Sequential optimisation of an antibody Fv against a bacterial HTH arsR-type domain

Target, an HTH arsR-type domain-containing protein from Bacteria: MSTRQPASQLLDAGDPVLGEATALLKAMANENRLRILCLLNGTELSVSELNAKLSLSQSALSQHLAILRREGMVTTRRSSQTIYYSLQGEHAKRIIDALAKLYLA

Starting antibody Fv, heavy and light variable domains: VH: EVQLVESGGGLVQPGRSLKLSCLASGSTSSLFGMKWIRQAPGKGLEWVASIDDDGDDTYYADTVKGRFTISRDNARNTLYLQMTSLRSEDTALYYCAADEFSSYGTIKEFWGPGTVVTVSS VL: EIVLTQSPTTMAASPGEKVTLNCLASSSVRVMTWYQQKSGASPKLWIYGTSNLASGVPNRFSGSGSGTSYSLAISSMEAEDVATYYCLHYSLGSPSTFGAGTKLELK

Predicted starting complex, target first:
């Protein structure tokens, strides 16, 4: 393995890896979806709790959550009559951390 | 409920063209993603092409790229697949499928019964 | 393009047995989708986002995995589960890829 910067490693990994990275970025590239992911970082929230923290219609929130579920960014757990959302995997958390370093350092 | 019906299949010689249509009916206002999937006789499923809700982003399998064009007409609730330079390996049952946002952050997916394309000399 | 390898190609299970179907991706992916297709019928979305059951899917089904290795499991085989199951890599901005399928039969 040559001495390489992260950008060169991504290019050398080829089209499948770049495609996955692009899909991750597209899933996060919406202000409301980014807010949802930030709110879920390190915790669980119900749809009602998310709605209370966001200025969204119920249908708009449901559409964003559906996109995030399909993309494997969030998961759900049912407790009684309530559905709770939480982050799935580490990808969103790592991108949020990077964004915080860029803008809040 | 959404219903999808494909049409335009048939028997054609190699090198010829066909245009497939998929008419969506019912409560279609919440459909967002549409796609074509094909299945050769006795074989598995193969993704052919997909298109987003307003037609801006299209994606193609490598096996059809440059020969097939996916498009949609939202006013007519119709999805199209223009196929050119047809080959014997394009012989398959062609399915139309569409995704709908549902309540509580879920997705439903609807499929048509398919239309048969046979490419034979 | 990502290649999905499903194993086994064919599996038989008795009623009540646990079933696990595997899907191996040629490179790391974030998510896997599964379809069920019964003979003579159009496919049905079965599991999406790796672990979410589609509407109407019995709770005996589950999906799991990460990276390159994904699975669909049935905790207790029933006769109605006889079908071919396909994994699909679906992602925003990427071409989709199906596996070749696993045919599940009743023993």
């Amino acid at each position: 393995m040559s001495t390489r910067q992260p950008a060169s490693q991504l290019l050398d990994a080829g089209d499948p890896v770049l495609g996955e990275a692009t899909a991750l970025l597209k899933a996060m590239a919406n202000e409301n979806r980014l807010r949802i992911l930030c709110l879920l970082n390190g915790t669980e929230l119900s749809v009602s709790e998310l709605n209370a923290k966001l200025s969204l219609s119920q249908s708009a929130l449901s559409q964003h959550l559906a996109i995030l579920r399909r993309e494997g960014m969030v998961t759900t757990r049912r407790s009684s009559q309530t559905i709770y959302y939480s982050l799935q995997g580490e990808h969103a958390k790592r991108i949020i951390d990077a964004l915080a370093k860029l803008y809040l350092a | 409920e959404v219903q999808l019906v494909e049409s335009g299949g048939g028997l054609v010689q190699p090198g010829r063209s066909l245009k497939l249509s998929c008419l969506a009916s019912g409560s279609t206002s919440s459909l967002f993603g549409m796609k074509w999937i094909r299945q050769a006789p006795g074989k598995g499923l193969e993704w052919v092409a997909s298109i987003d809700d307003d037609g801006d982003d299209t994606y193609y399998a490598d096996t059809v790229k440059g020969r097939f064009t996916i498009s949609r007409d939202n006013a007519r609730n119709t999805l199209y697949l223009q196929m050119t330079s047809l080959r014997s390996e394009d012989t398959a049952l062609y399915y139309c499928a569409a995704d709908e946002f549902s309540s509580y952050g879920t997705i439903k997916e609807f499929w048509g019964p398919g239309t048969v394309v046979t490419v034979s000399s | 393009e990502i290649v999905l390898t499903q194993s086994p190609t064919t599996m038989a299970a008795s009623p009540g047995e646990k079933v696990t179907l595997n899907c191996l991706a040629s490179s790391s992916v974030r998510v896997m989708t599964w379809y069920q297709q019964k003979s003579g019928a159009s496919p049905k979305l079965w599991i999406y986002g790796t672990s979410n059951l589609a509407s109407g899917v019995p709770n005996r089904f589950s999906g799991s995995g990460s990276g390159t290795s994904y699975s669909l499991a049935i905790s207790s085989m029933e006769a109605e589960d006889v079908a071919t199951y396909y994994c699909l890599h679906y992602s925003l901005g990427s071409p989709s890829t199906f596996g070749a399928g696993t045919k599940l039969e009743l023993k």

Proteins of the ArsR family are typically winged-helix transcriptional repressors. The modelled site on this domain was mostly helical. It offered basic residues (K26, R33, R69, R70), acidic ones (E20, E71) and small or nonpolar ones (A23, A27, A66, I67), with a strand region (V74 to T76, I83, Y85) at one edge. Binder residues are numbered sequentially along each chain. Every structure and every verdict below was computed, and none was measured at the bench. Each mutant was built on the incumbent, the best design so far.

Mutant 1. The changes were Y to P at position 104 in CDR-H3 of the heavy chain and V to A at position 31 in CDR-L1 of the light chain. Owing to this pair, the complex was predicted to stay about as strong as before, and the incumbent was kept. Heavy-chain Y104 had made a backbone hydrogen bond to target Y85; P104 rested against V47 instead. Light-chain A31 lost the packing of V31 on E71. New contacts, including a backbone hydrogen bond from heavy-chain G105 to S62, may have offset these losses.

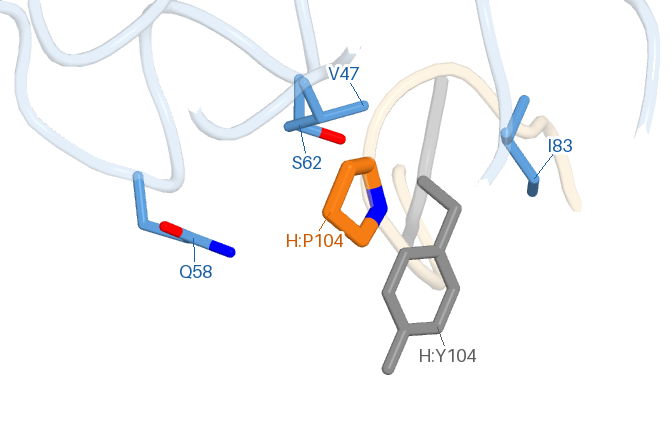
Close-up of heavy-chain Y104P near target V47, Q58, S62 and I83, with the old side chain gray, the new one orange and target residues blue. Each close-up shows one of several predicted models, with close polar atoms joined by dashes; the description keeps to bonds found in a majority of the models.

Mutant 2. The changes were I to Q at position 107 in heavy-chain CDR-H3 and L to M at position 92 in light-chain CDR-L3. Model output for the pair indicated impaired binding to the target, so the incumbent stood. Heavy-chain I107 had packed on A66 and R70, and light-chain L92 on K26, A27 and E71. Neither replacement was placed reliably. Polar glutamine probably suited the nonpolar part of this contact poorly, but the two effects cannot be separated.

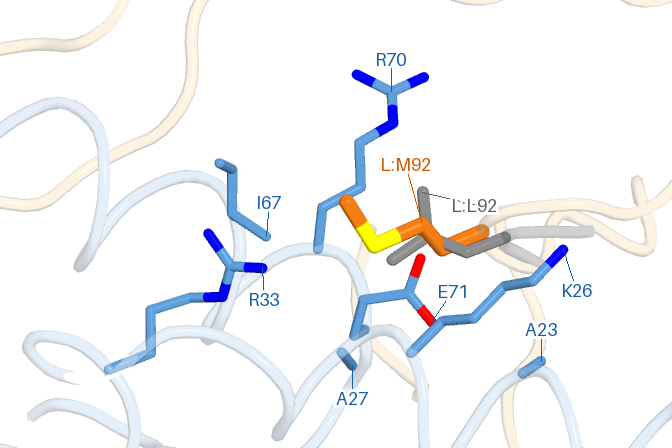
Close-up of light-chain L92M near target A23, K26, A27, R33, I67, R70 and E71.

Mutant 3. The changes were G to Q at position 49 in light-chain CDR-L2 and Y to E at position 90 in light-chain CDR-L3. The binder carrying both was a far weaker predicted hit than the incumbent, which was retained. G49 had sat close to target R69, R70 and Q88 without firm contact, while Y90 had packed on R70 and hydrogen-bonded to it. The new side chains had no dependable position. Glutamate could in principle pair with arginine, so charge does not explain the fall; the bulk added at G49 might.

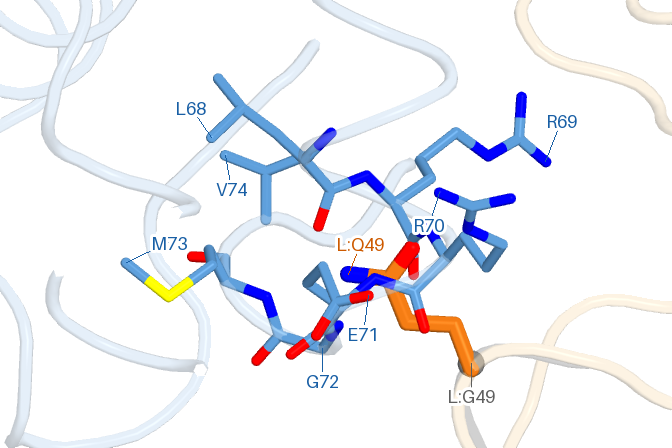
Close-up of light-chain G49Q, laid onto the earlier design's pose, near target L68, R69, R70, E71, G72, M73 and V74.

Mutant 4. The changes were S to D at position 103 and T to D at position 106, both in heavy-chain CDR-H3. This mutant's grip on the target was predicted to be tighter than before, and it became the incumbent. T106 had only skirted A66 and R69; D106 formed a salt bridge with R69. S103 had no steady partner, and D103 came only loosely near S62. The opposite charges at D106 and R69 are the likelier source of the gain, though neither change was tested alone.

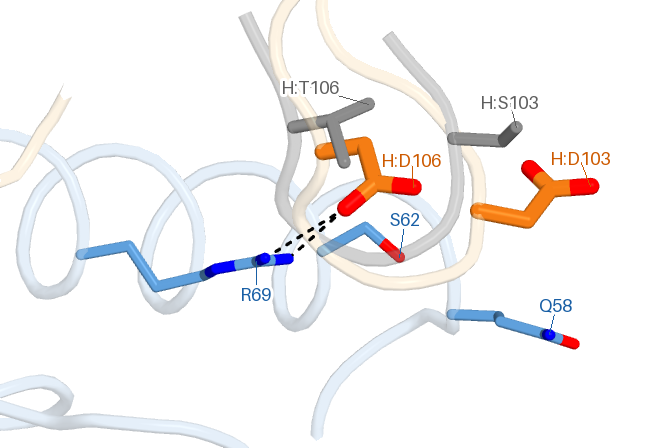
Close-up of heavy-chain T106D and S103D near target Q58, S62 and R69.

Mutant 5. The changes were F to T at position 101 in heavy-chain CDR-H3 and G to D at position 49 in light-chain CDR-L2. The modelled complex suggested that the pair greatly loosened binding relative to the incumbent, which stayed in place. F101 had packed on target S59 and Q63, and G49 had lain near R69, R70 and Q88. The mutant's contacts could not be modelled with confidence. Threonine has much less surface than phenylalanine, which may have cost packing, but the change at G49 clouds the reading.

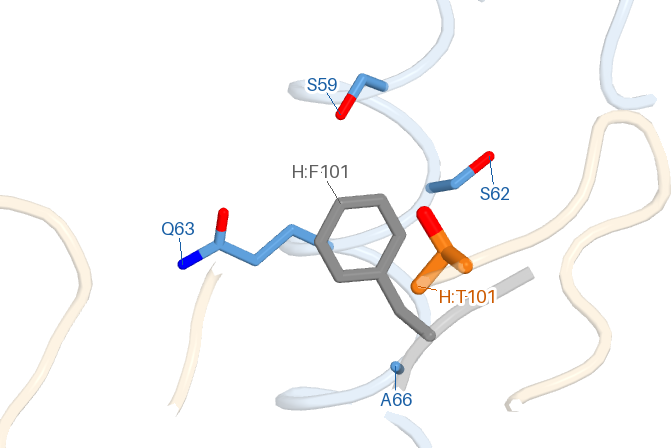
Close-up of heavy-chain F101T near target S59, S62, Q63 and A66.

Mutant 6. The changes were D to Y at position 53 in CDR-H2 and I to L at position 107 in CDR-H3, both on the heavy chain. Owing to them, the complex was predicted to weaken severely, and the incumbent remained. D53 had made no steady target contact, whereas I107 had packed on A66 and R70. Neither new residue could be positioned reliably. Leucine is as nonpolar as isoleucine, so the contacts do not explain the size of this loss.

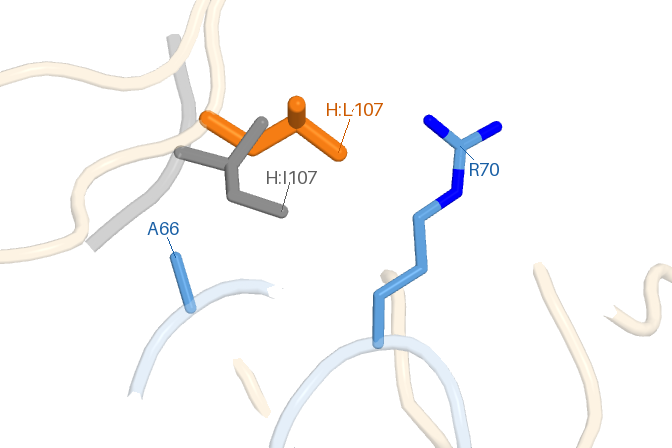
Close-up of heavy-chain I107L near target A66 and R70.

Mutant 7. The changes were F to H at position 101 and I to D at position 107, both in heavy-chain CDR-H3. Model output showed severely impaired binding to the target, and the incumbent was kept. F101 had packed on S59 and Q63, and I107 on A66 and R70. No trustworthy arrangement emerged for the replacements. Both changes put more polar side chains where nonpolar ones had packed, which probably hurt, although the share of each is unknown.

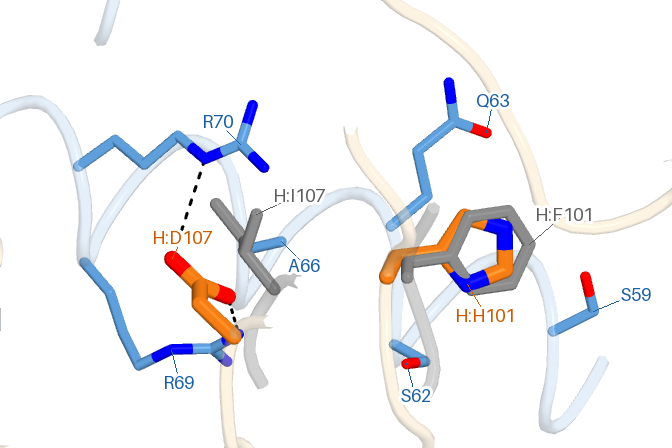
Close-up of heavy-chain F101H and I107D near target S59, S62, Q63, A66, R69 and R70.

Mutant 8. The changes were D to R at position 53 in heavy-chain CDR-H2 and R to Y at position 30 in light-chain CDR-L1. The binder with both was a far weaker predicted hit than the incumbent, which was not replaced. Light-chain R30 had formed a salt bridge with target E71, made a backbone hydrogen bond to E20 and packed on L24 and H91. Tyrosine lacks the positive charge for that salt bridge, a plausible cause. Heavy-chain D53 had no steady contact, so its part is unclear, and the new pose was uncertain.

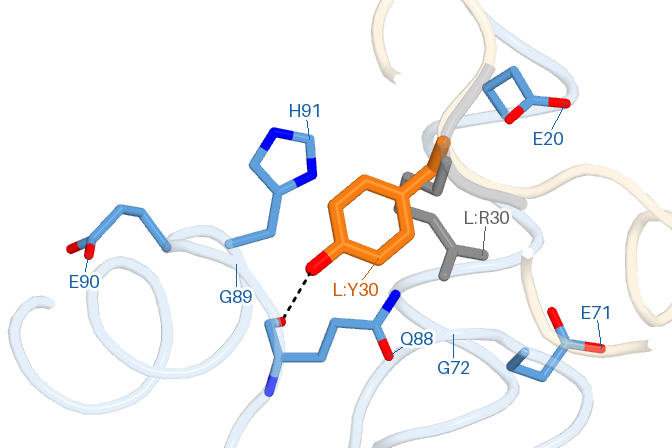
Close-up of light-chain R30Y near target E20, E71, G72, Q88, G89, E90 and H91.

Mutant 9. The changes were S to N at position 30 in heavy-chain CDR-H1 and N to Y at position 52 in light-chain CDR-L2. This mutant's grip was predicted to be tighter than before, and it became the incumbent. Light-chain N52 had hydrogen-bonded to R69 and packed on it. Y52 kept the packing, extended it to T76, and hydrogen-bonded through its side chain to the backbone of V74 and T75. Heavy-chain N30 only approached S59. The larger aromatic ring probably helped by covering more of the target, but the changes were not separated.

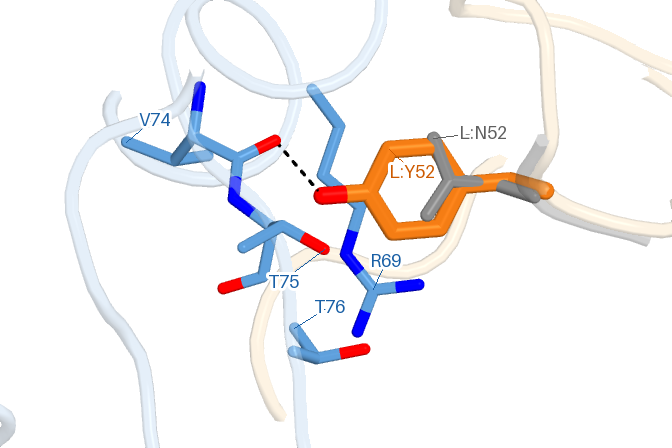
Close-up of light-chain N52Y near target R69, V74, T75 and T76.

Mutant 10. The changes were Y to I at position 104 and I to K at position 107, both in heavy-chain CDR-H3. The modelled complex suggested much looser binding than the incumbent's, so the incumbent held. Y104 had packed on V47 and I83, with backbone hydrogen bonds to S62, R69 and Y85; I107 had packed on A66 and R70. The replacements had no confident placement. Lysine beside R70 would bring like charges together, a likely but unisolated penalty.

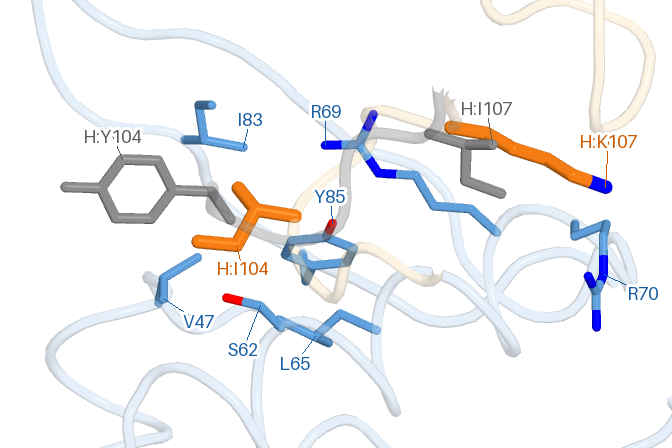
Close-up of heavy-chain Y104I and I107K, laid onto the earlier design's pose, near target V47, S62, L65, R69, R70, I83 and Y85.

Mutant 11. The changes were D to G at position 106 in heavy-chain CDR-H3 and Y to N at position 52 in light-chain CDR-L2. Owing to them, the complex was predicted to weaken greatly, and the incumbent was retained. D106 lost its salt bridge with R69, leaving G106 merely nearby. N52 hydrogen-bonded to R69 and packed on it, but lost the contacts with V74, T75 and T76. The missing negative charge opposite R69 probably contributed, alongside an unknown share from position 52.

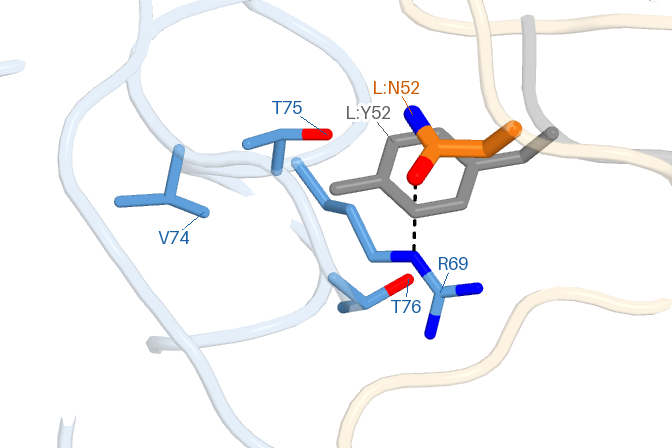
Close-up of light-chain Y52N near target R69, V74, T75 and T76.

Mutant 12. The changes were S to M at position 28 in CDR-L1 and Y to Q at position 52 in CDR-L2, both on the light chain. Model output indicated essentially unaltered binding to the target, and the incumbent was kept. M28, like S28, only grazed E20. Q52 gave up the packing on R69 and T76 but hydrogen-bonded to R69 and, through its side chain, to the backbone of V74. Glutamine's polar group may have compensated for the lost aromatic ring.

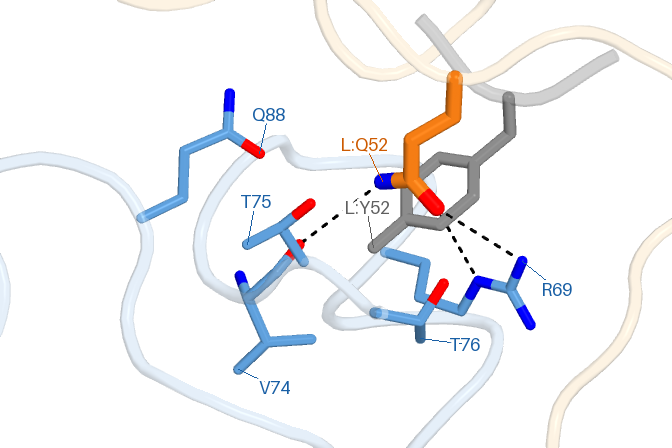
Close-up of light-chain Y52Q near target R69, V74, T75, T76 and Q88.

Mutant 13. The changes were Y to N at position 104 and I to T at position 107, both in heavy-chain CDR-H3. The binder with both was a far weaker predicted hit than the incumbent, which stood. Y104 had packed on V47 and I83, and I107 on A66 and R70. The model settled on no clear position for either new residue. Both replacements are smaller and more polar, so lost nonpolar packing is a reasonable inference, without showing which mattered more.

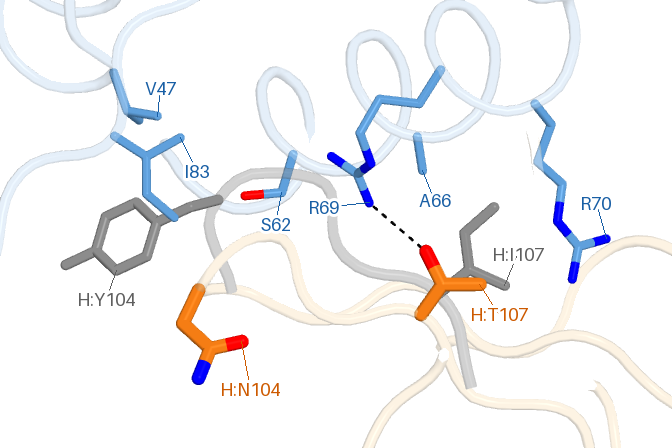
Close-up of heavy-chain Y104N and I107T near target V47, S62, A66, R69, R70 and I83.

Mutant 14. The changes were Y to H at position 48 in the framework and L to T at position 92 in CDR-L3, both on the light chain. This mutant's grip was predicted to be looser than before, and the incumbent remained. Y48 had packed on R69 and hydrogen-bonded to it; H48 only came near. T92 kept its backbone hydrogen bond to E71 and packing there, but lost K26 and A27. Reduced packing probably outweighed a new salt bridge between heavy-chain D52 and K26.

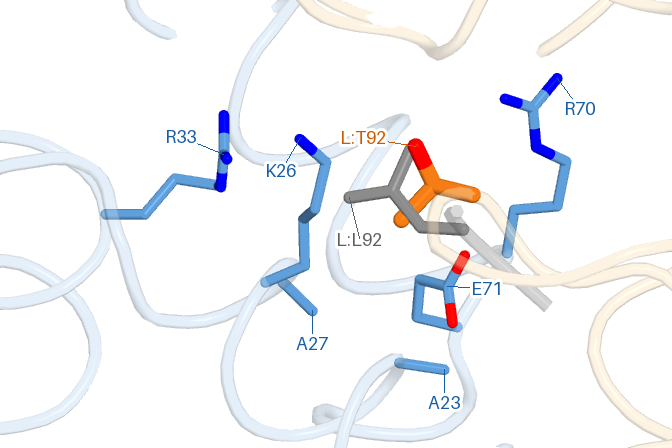
Close-up of light-chain L92T near target A23, K26, A27, R33, R70 and E71.

Mutant 15. The changes were Y to I at position 104 and I to F at position 107, both in heavy-chain CDR-H3. The modelled complex suggested far looser binding than the incumbent's, which was kept. I104 lost the packing on V47 and I83 and the backbone hydrogen bonds, retaining only a loose approach to S62. F107 still packed on R70 but no longer on A66. Both new residues are nonpolar, so polarity cannot be the cause; a poorer fit of size and shape may be.

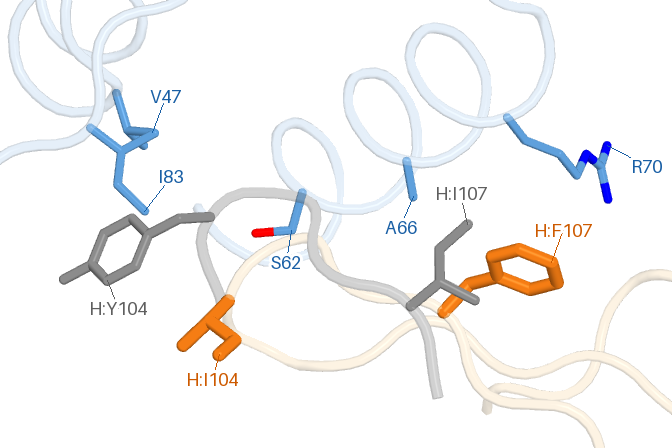
Close-up of heavy-chain Y104I and I107F near target V47, S62, A66, R70 and I83.

Mutant 16. The changes were R to F at position 30 in CDR-L1 and Y to Q at position 52 in CDR-L2, both on the light chain. Owing to them, the complex was predicted to weaken, and the incumbent held. F30 kept the backbone hydrogen bond to E20 and packed on H91, but lost the salt bridges with E20 and E71. Q52 again hydrogen-bonded to R69 and to the V74 backbone. The lost positive charge at position 30 is the likelier cause, since Y52Q had been tolerated alongside S28M.

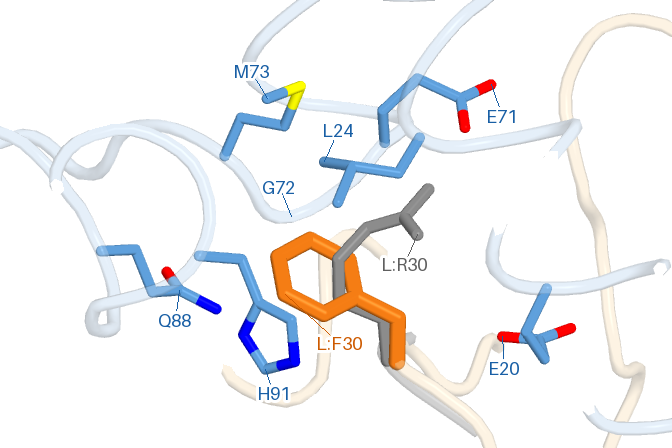
Close-up of light-chain R30F near target E20, L24, E71, G72, M73, Q88 and H91.

Mutant 17. The changes were D to E at position 53 in CDR-H2 and D to T at position 99 in CDR-H3, both on the heavy chain. Model output showed severely impaired binding to the target, and the incumbent was not replaced. D99 had formed a salt bridge with R70, whereas T99 only came near it. Position 53 had no steady contact before or after. Loss of the negative charge facing R70 is the likelier reason, despite a new salt bridge between heavy-chain D57 and K26.

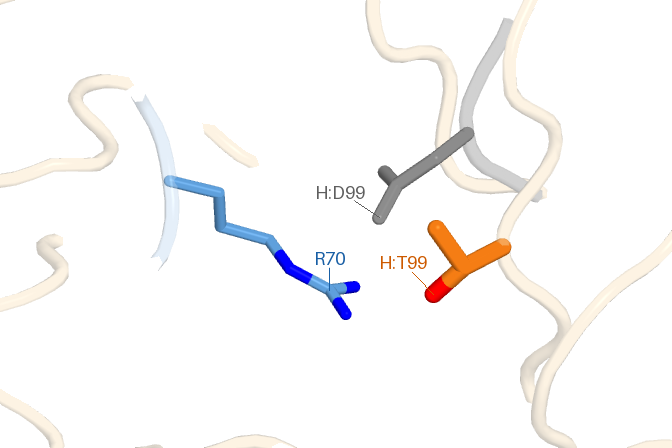
Close-up of heavy-chain D99T near target R70.

The best design overall was mutant 9, which carried S30N, S103D and T106D in the heavy chain and N52Y in the light chain. It was predicted to bind far better than the starting design, with moderate confidence in its modelled interface.

Final design, heavy and light variable domains: VH: EVQLVESGGGLVQPGRSLKLSCLASGSTSNLFGMKWIRQAPGKGLEWVASIDDDGDDTYYADTVKGRFTISRDNARNTLYLQMTSLRSEDTALYYCAADEFSDYGDIKEFWGPGTVVTVSS VL: EIVLTQSPTTMAASPGEKVTLNCLASSSVRVMTWYQQKSGASPKLWIYGTSYLASGVPNRFSGSGSGTSYSLAISSMEAEDVATYYCLHYSLGSPSTFGAGTKLELK

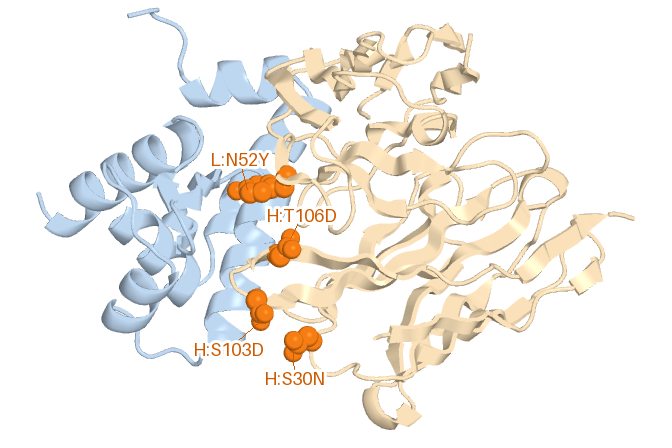
The whole final complex, with the target pale blue, the binder pale orange and the side chains that differ from the start shown as orange spheres.

What this target wants from a binder is, first, charge placed opposite charge. The predictions favor acids at heavy-chain positions 106 and 99, facing R69 and R70, and a basic residue at light-chain position 30, facing E20 and E71. Acids are not welcome everywhere near the arginines: mutants with I107D in the heavy chain or Y90E in the light chain fared far worse, each alongside another change.

Second, it wants well-fitted packing. The predictions favor keeping F101 and I107 in the heavy chain and L92 in the light chain. Every replacement tried at these positions accompanied a loss, even nonpolar ones at 107, but always with a second change. Heavy-chain Y104 is less certain: proline was tolerated in the starting design, and the later failures all included a change at I107.

At light-chain position 52, tyrosine or glutamine appears suitable for reaching R69 and the V74 backbone. The predictions also advise against adding bulk at light-chain G49 or altering heavy-chain D53. Both cautions rest on paired changes, and the contacts do not explain the one at D53.